# Side-chain replacements in a minibinder against the Hook calponin-homology domain

The binder covers a largely helical surface on the calponin-homology domain of Protein hook from Drosophila grimshawi. Leucines and aromatic residues from both ends of the domain and from an intervening helix and loop meet there, alongside several polar and acidic side chains.

Target sequence: NGMYYSLLEWFKTLNLNAPHANAEELADGVALAQALNQFAPESFSDSWLSKIKSSAAGSNWRLRMSNLKKVVEGVYEYYSDVLNYTLQHDFVKPDVQAIAEKCDLTELERLLQLVLGCA

Starting binder, 68 residues: SPMSKRELIRQLIEAADDDPDAALYALEIIRNNGKITPEELKEVDAKLAELRKRKAEREAREKQEEEQ

The predicted pose of the binder on its target:
């Protein structure tokens, strides 16, 4: 069960344009990207955010996975460039395909933990 | 607010006994981002020290058992 529901309850309190109340709404990466843009706009600029396909919800899971890959890549770059922190020693990289295809809660927890670290 | 970042940190610390490896990773991430208050940092550092000690003791015990 882990910490997913606590992380989600925190994430739900954020003032974001995209729906962000459950795993299905997070699975396309749009709200996660909006949160990152809000938390650290110098790293997750409007230009970066524009590359996230806001129409991925309810679409082919490969579009959702493409968004999620960009989110994970951006977070790893933030940790490396801004925080000087190497995640490969301390953290299992989220399986974005599992999130995109089936809203896997274990993998979404991993991603939410990374996003929290940018908050 | 019902689920602030501070309340989330408190919940992660309380959950650490049930899932210490997950708590260790989450708290280390939070500790390193620099966007936490000095009070939050103190609480996180205290728990990280406890979790790191427990992990080191577990790993030492496992190594000894492997040698047997």
């Amino acid at each position: 069960n882990g910490m997913y529901y606590s992380l989600l309850e925190w994430f739900k309190t954020l003032n974001l344009n995209a729906p962000h109340a459950n795993a299905e709404e997070l699975a396309d990466g749009v709200a996660l990207a909006q949160a990152l843009n809000q938390f650290a706009p110098e790293s997750f600029s409007d230009s970066w955010l524009s590359k996230i396909k806001s129409s991925a919800a309810g679409s082919n899971w490969r579009l959702r996975m493409s968004n999620l890959k960009k989110v994970v890549e951006g977070v790893y770059e933030y940790y490396s460039d801004v925080l000087n922190y190497t995640l490969q020693h301390d953290f299992v990289k989220p399986d974005v395909q599992a999130i995109a295809e089936k809203c896997d809660l274990t993998e979404l927890e991993r991603l939410l933990q990374l996003v929290l670290g940018c908050a | 607010s019902p689920m602030s970042k501070r309340e989330l940190i408190r919940q992660l610390i309380e959950a650490a006994d049930d899932d210490p490896d997950a708590a260790l990773y989450a708290l280390e991430i939070i500790r390193n981002n620099g966007k936490i208050t000095p009070e939050e940092l103190k609480e996180v550092d205290a728990k990280l020290a406890e979790l790191r000690k427990r992990k080191a003791e577990r790993e030492a015990r496992e190594k000894q058992e492997e040698e047997q």

The binder's first helix lies against target M3, S6, L7, W10 and L116. Its second helix runs across target Y79, Y85, L87, F91 and the stretch from Q113 to G117, and the following loop reaches target A119.

All structures and binding outcomes here are computer predictions, not measurements. Each variant is compared with the template, meaning the best design up to that point.

## Variant 1: S4D

Binder S4, in the loop before the first helix, only grazes target W10. Replacing it with aspartate leaves computed binding about the same. The aspartate rests against target T13 and hydrogen-bonds to it, but the added contact brings no evident benefit, and S4 stays.

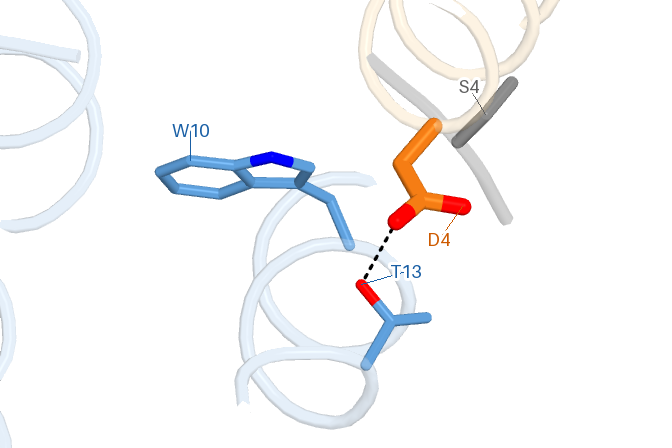
S4D near target W10 and T13, with the old side chain in gray, the new one in orange and target residues in blue. These views use one predicted model apiece and draw its polar contacts as dashes; the discussion ignores those that don't recur across predictions.

## Variant 2: N33W

In the loop after the second helix, binder N33 sits against target G117 and hydrogen-bonds to the backbone of G117 and A119. Tryptophan here gives a predicted loss and is not kept. The model cannot place this variant reliably, though a bulky ring plausibly fits poorly so close to the target's main chain.

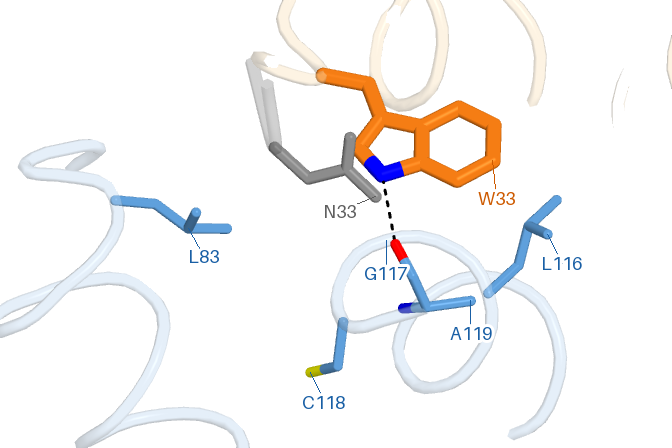
N33W beside target L83 and the segment from L116 to A119.

## Variant 3: M3S and N33W

Binder M3, near the start of the chain, contacts target E9 and W10, while binder N33 meets the backbone of target G117 and A119. With both replaced, computed binding goes down, and the template is unchanged. There is no dependable structure to inspect. Since N33W is unfavorable alone, the effect of M3S remains unknown.

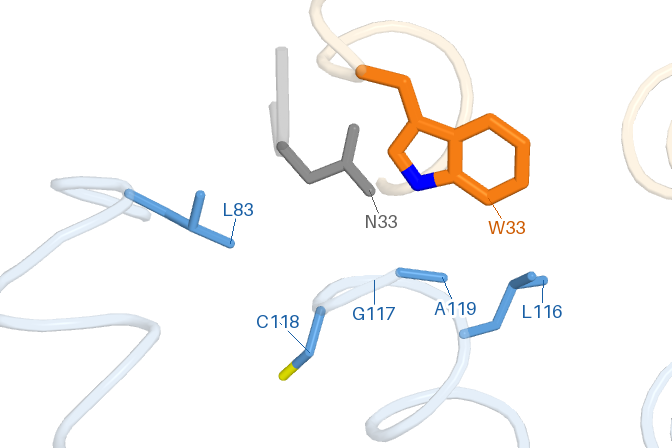
N33W in the double variant, with target L83, L116, G117 and A119.

## Variant 4: I30Q

Binder I30, on the second helix, leans on target L116. Glutamine makes little difference to predicted binding and is not adopted. It only brushes target L116 and G117. Elsewhere, binder K35 gains a hydrogen bond to target Y78 and binder M3 leaves target E9, so small changes may offset one another.

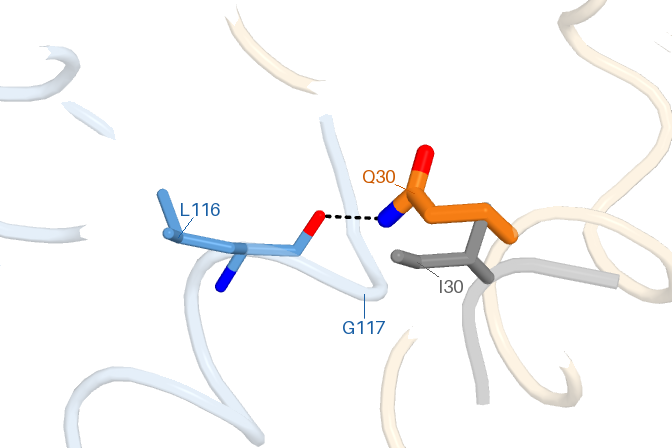
I30Q next to target L116 and G117.

## Variant 5: A26G and K35Y

Binder A26, in the second helix, touches target Q113, and binder loop residue K35 lies against target A119 while hydrogen-bonding to the backbone of F39. The paired replacement is roughly neutral in the prediction, and neither change is retained. G26 barely reaches target Q113, and Y35 skims target Y78 and A119. New contacts from binder Y25 to target V92 and R110 may compensate.

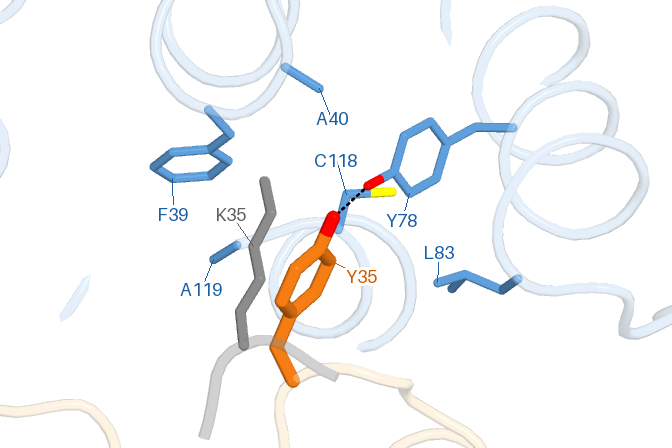
K35Y among target F39, Y78, L83 and A119.

## Variant 6: Y25D

The ring of binder Y25, on the second helix, rests against target F91. Aspartate brings a predicted gain and enters the template. D25 still touches F91, and binder I29 exchanges contact with target Y79 for Q113. These contacts do not readily explain the gain, particularly as D25 places a negative charge near target D90.

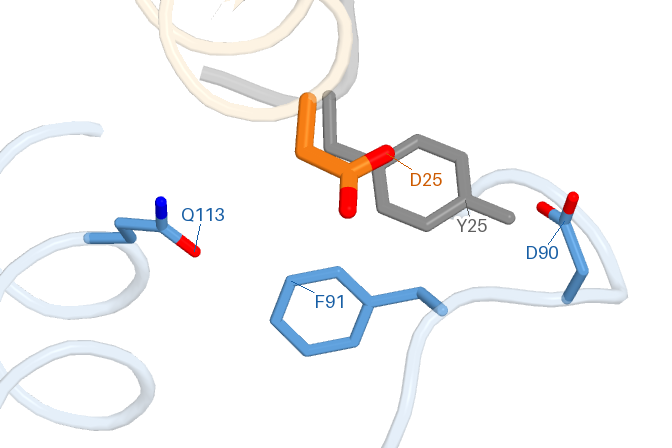
Y25D with target D90, F91 and Q113.

## Variant 7: A22S

Binder A22, early in the second helix, contacts target M3. Computed binding goes up with serine, which is carried forward. S22 keeps that contact and adds a hydrogen bond to target E109, while its backbone bonds to target Q113. The hydroxyl probably helps by offering a polar partner with little extra bulk.

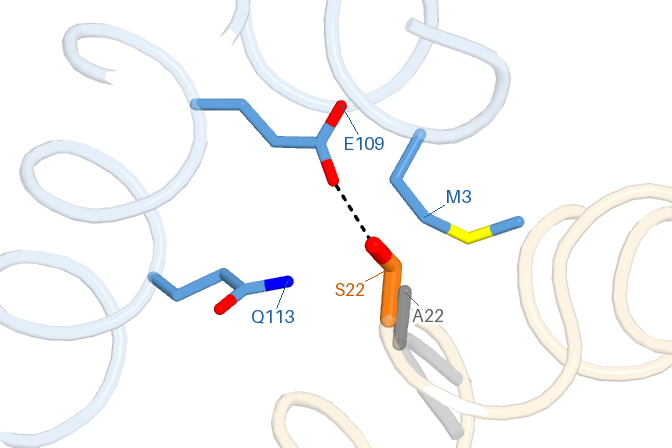
A22S with target M3, E109 and Q113.

## Variant 8: I29S

Binder I29 projects from the second helix toward target L87, F91 and Q113. Serine causes a large predicted loss, so isoleucine stays. No reliable arrangement of the complex emerges, but a small polar side chain would be expected to leave this mostly nonpolar patch poorly filled.

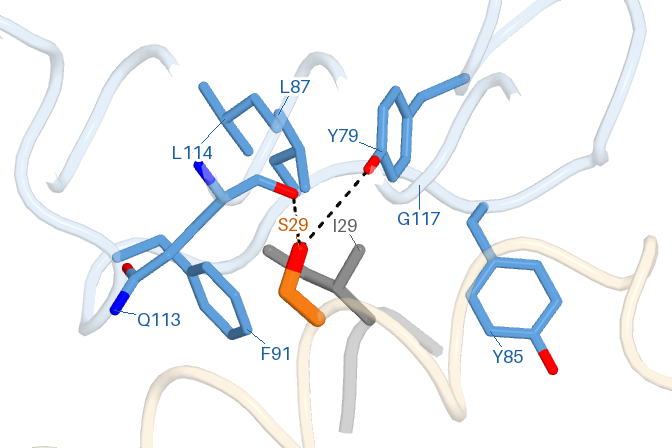
I29S amid target Y79, L87, F91, Q113 and L114.

## Variant 9: I30L

Binder I30, which contacts target L116, becomes its isomer leucine. The result is a predicted gain, and L30 joins the template. Contact with L116 persists while the binder's first helix and preceding loop adjust: binder M3 reaches target T13 and binder L12 reaches target L7, but binder L8 and Q11 separate from target S6. Leucine's different branching and stronger helical preference may seat the binder better.

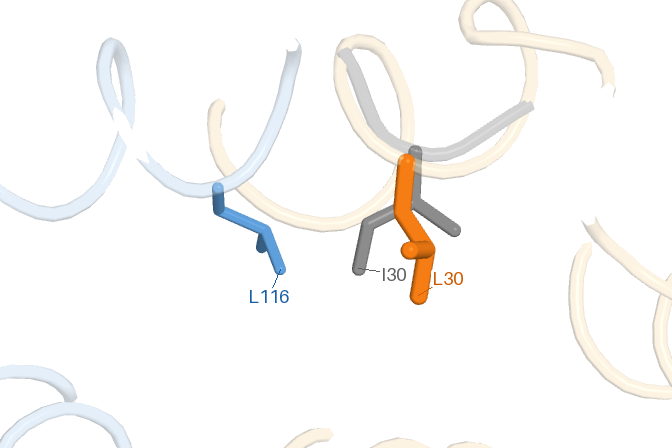
I30L beside target L116.

## Variant 10: I29F and L30T

Binder I29 touches target L87, F91 and Q113, and its neighbor L30 touches target L116. Computed binding falls steeply when they become phenylalanine and threonine, and the pair is dropped. The modelled complex is too uncertain to interpret. The ring may be too large, or threonine may weaken the helix, but this variant cannot separate those effects.

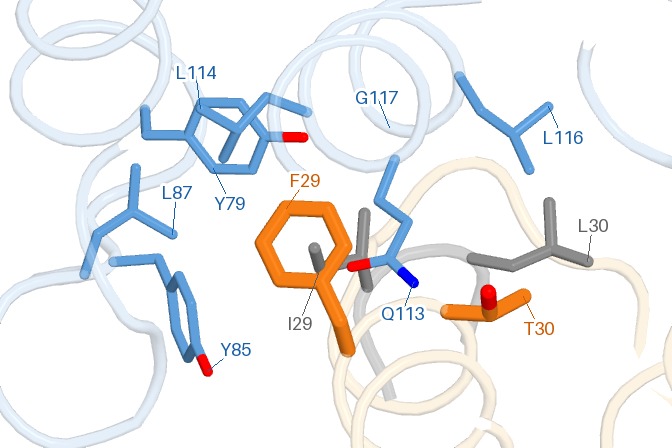
I29F and L30T with target Y79, L87, Q113, L114 and L116.

## Variant 11: N33S

In the current template, binder N33 lies against target G117 and hydrogen-bonds to the backbone of target A119. Serine raises computed binding and is kept. S33 stays against G117 without that hydrogen bond, while binder L8 returns to target S6 and L7 and binder Q11 again bonds to S6. Together with the tryptophan result, this suggests that small size matters more here than the backbone bond.

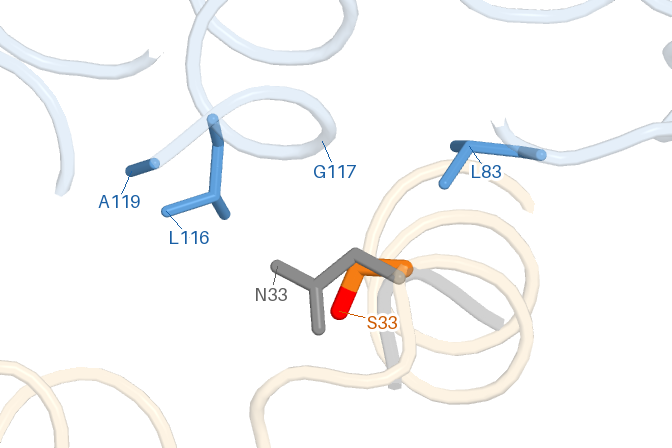
N33S near target L83, L116, G117 and A119.

## Variant 12: A23G and G34R

Binder A23, in the second helix, makes glancing contact with target M3, and binder loop residue G34 has no consistent partner. Together the replacements yield a predicted gain, and both pass into the template. G23 remains marginal, and R34 lightly touches target Y78, V82, L83 and G117. Binder Q11 and L12 settle against target S6 and L7, while binder S22 loses its bond to target Q113. Closer packing of the first helix may contribute, but neither replacement can be credited alone.

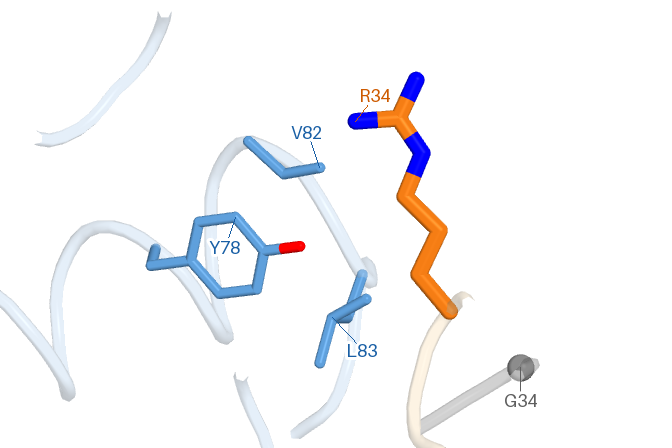
G34R beside target Y78, V82 and L83.

## Variant 13: K5V

Binder K5, on the first helix, hydrogen-bonds to the backbone of target A119. With valine, computed binding goes down, so lysine remains. V5 finds no lasting contact, and binder L8 and Q11 lose interactions around target S6 and L7. A short nonpolar side chain cannot supply lysine's bond, which may help hold this helix in place.

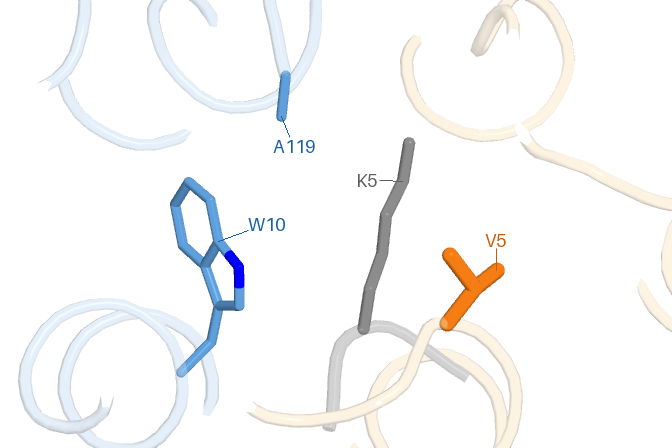
K5V with target W10 and A119.

## Variant 14: L30P and N32H

On the second helix, binder L30 contacts target L116 and binder N32 contacts target Y85. This pair of replacements produces a predicted loss and is set aside. H32 still meets Y85, but P30 has no stable contact, and binder I29 parts from target L87. Proline, which disrupts helices, is the likelier cause, although neither change is tested alone.

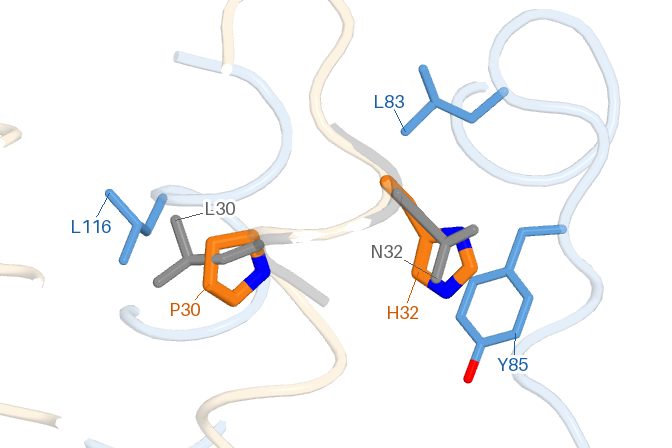
L30P and N32H near target L83, Y85 and L116.

## Variant 15: I29S

Binder I29 now contacts target L114 as well as L87, F91 and Q113. Serine again sends computed binding sharply down and is rejected. This time the structure can be read: S29 keeps F91 and Q113 but loses both leucines, and binder L8 and Q11 pull away from target S6. Lost hydrophobic packing is the likely explanation.

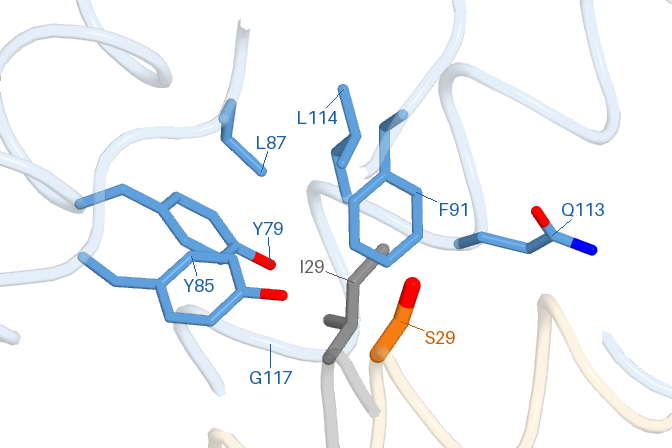
I29S surrounded by target Y79, L87, F91, Q113 and L114.

## Variant 16: S4T

Binder S4 still sits at the fringe of target W10. Predicted binding holds steady with threonine, and the template keeps serine. T4 makes the same faint contact, which, like the aspartate result, suggests a tolerant edge position.

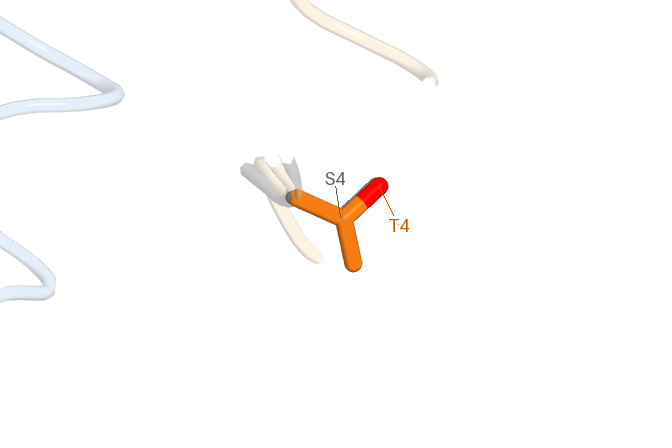
S4T, with no target residue near enough to be drawn.

## Variant 17: I29K

Lysine replaces binder I29, which is nestled among target L87, F91, Q113 and L114. A large predicted loss follows, and the template stands. K29 retains all of these neighbors except L87 and hydrogen-bonds to Q113, while binder K55 loses its salt bridge to target D90. The new bond probably cannot repay the cost of placing a charge among nonpolar side chains.

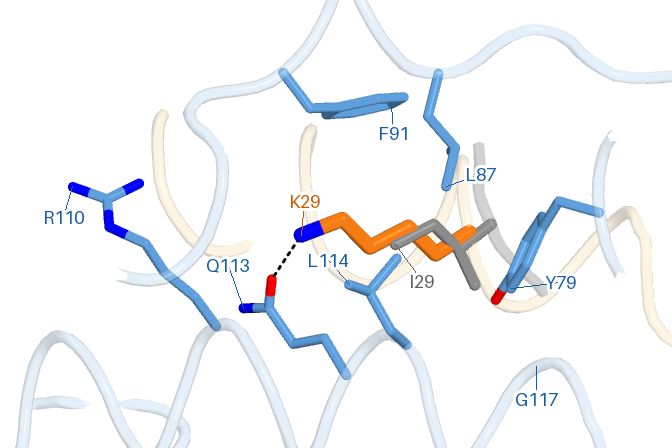
I29K among target L87, F91, R110, Q113 and L114.

## The final design and the target's preferences

The best design overall is variant 12, which carries A22S, A23G, Y25D, I30L, N33S and G34R. It shows a large predicted gain over the start, and its interface is modelled with confidence.

Final sequence: SPMSKRELIRQLIEAADDDPDSGLDALEILRNSRKITPEELKEVDAKLAELRKRKAEREAREKQEEEQ

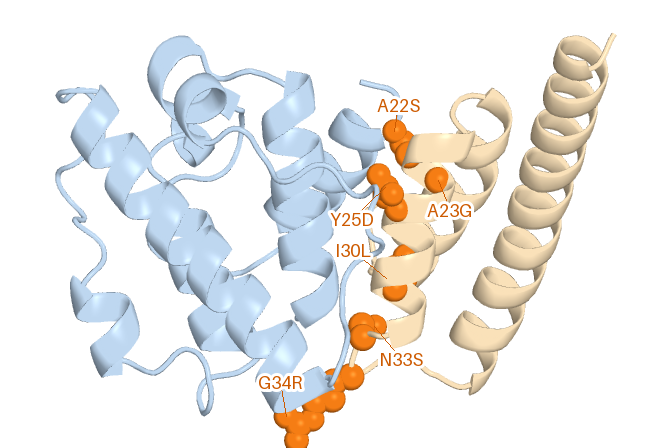
The final complex, with the target in pale blue, the binder in pale orange and side chains that differ from the start as orange spheres.

The predictions favor an aliphatic center on the binder's second helix. Isoleucine at position 29 covers target L87, F91, Q113 and L114, and every variant that replaces it fares far worse. Leucine is the preferred residue tried at position 30, against target L116. On the first helix, lysine at position 5 is favored over valine and reaches the backbone of target A119. Binder L8, Q11, L12 and A15 cover target M3, S6, L7 and W10, and binder K55 pairs with target D90, although none of these is varied.

Around that center, the predictions favor small polar residues on the binder: serine at 22 near target M3, aspartate at 25 against target F91, and serine at 33 against target G117. Binder G23 and R34 are supported only as a pair, and position 4 is indifferent to the changes tried. The choices to avoid are serine or lysine at 29, tryptophan at 33, valine at 5 and probably proline within the second helix. An extra hydrogen bond alone is a poor guide to computed binding on this surface, where the size and polarity of each side chain appear to matter more.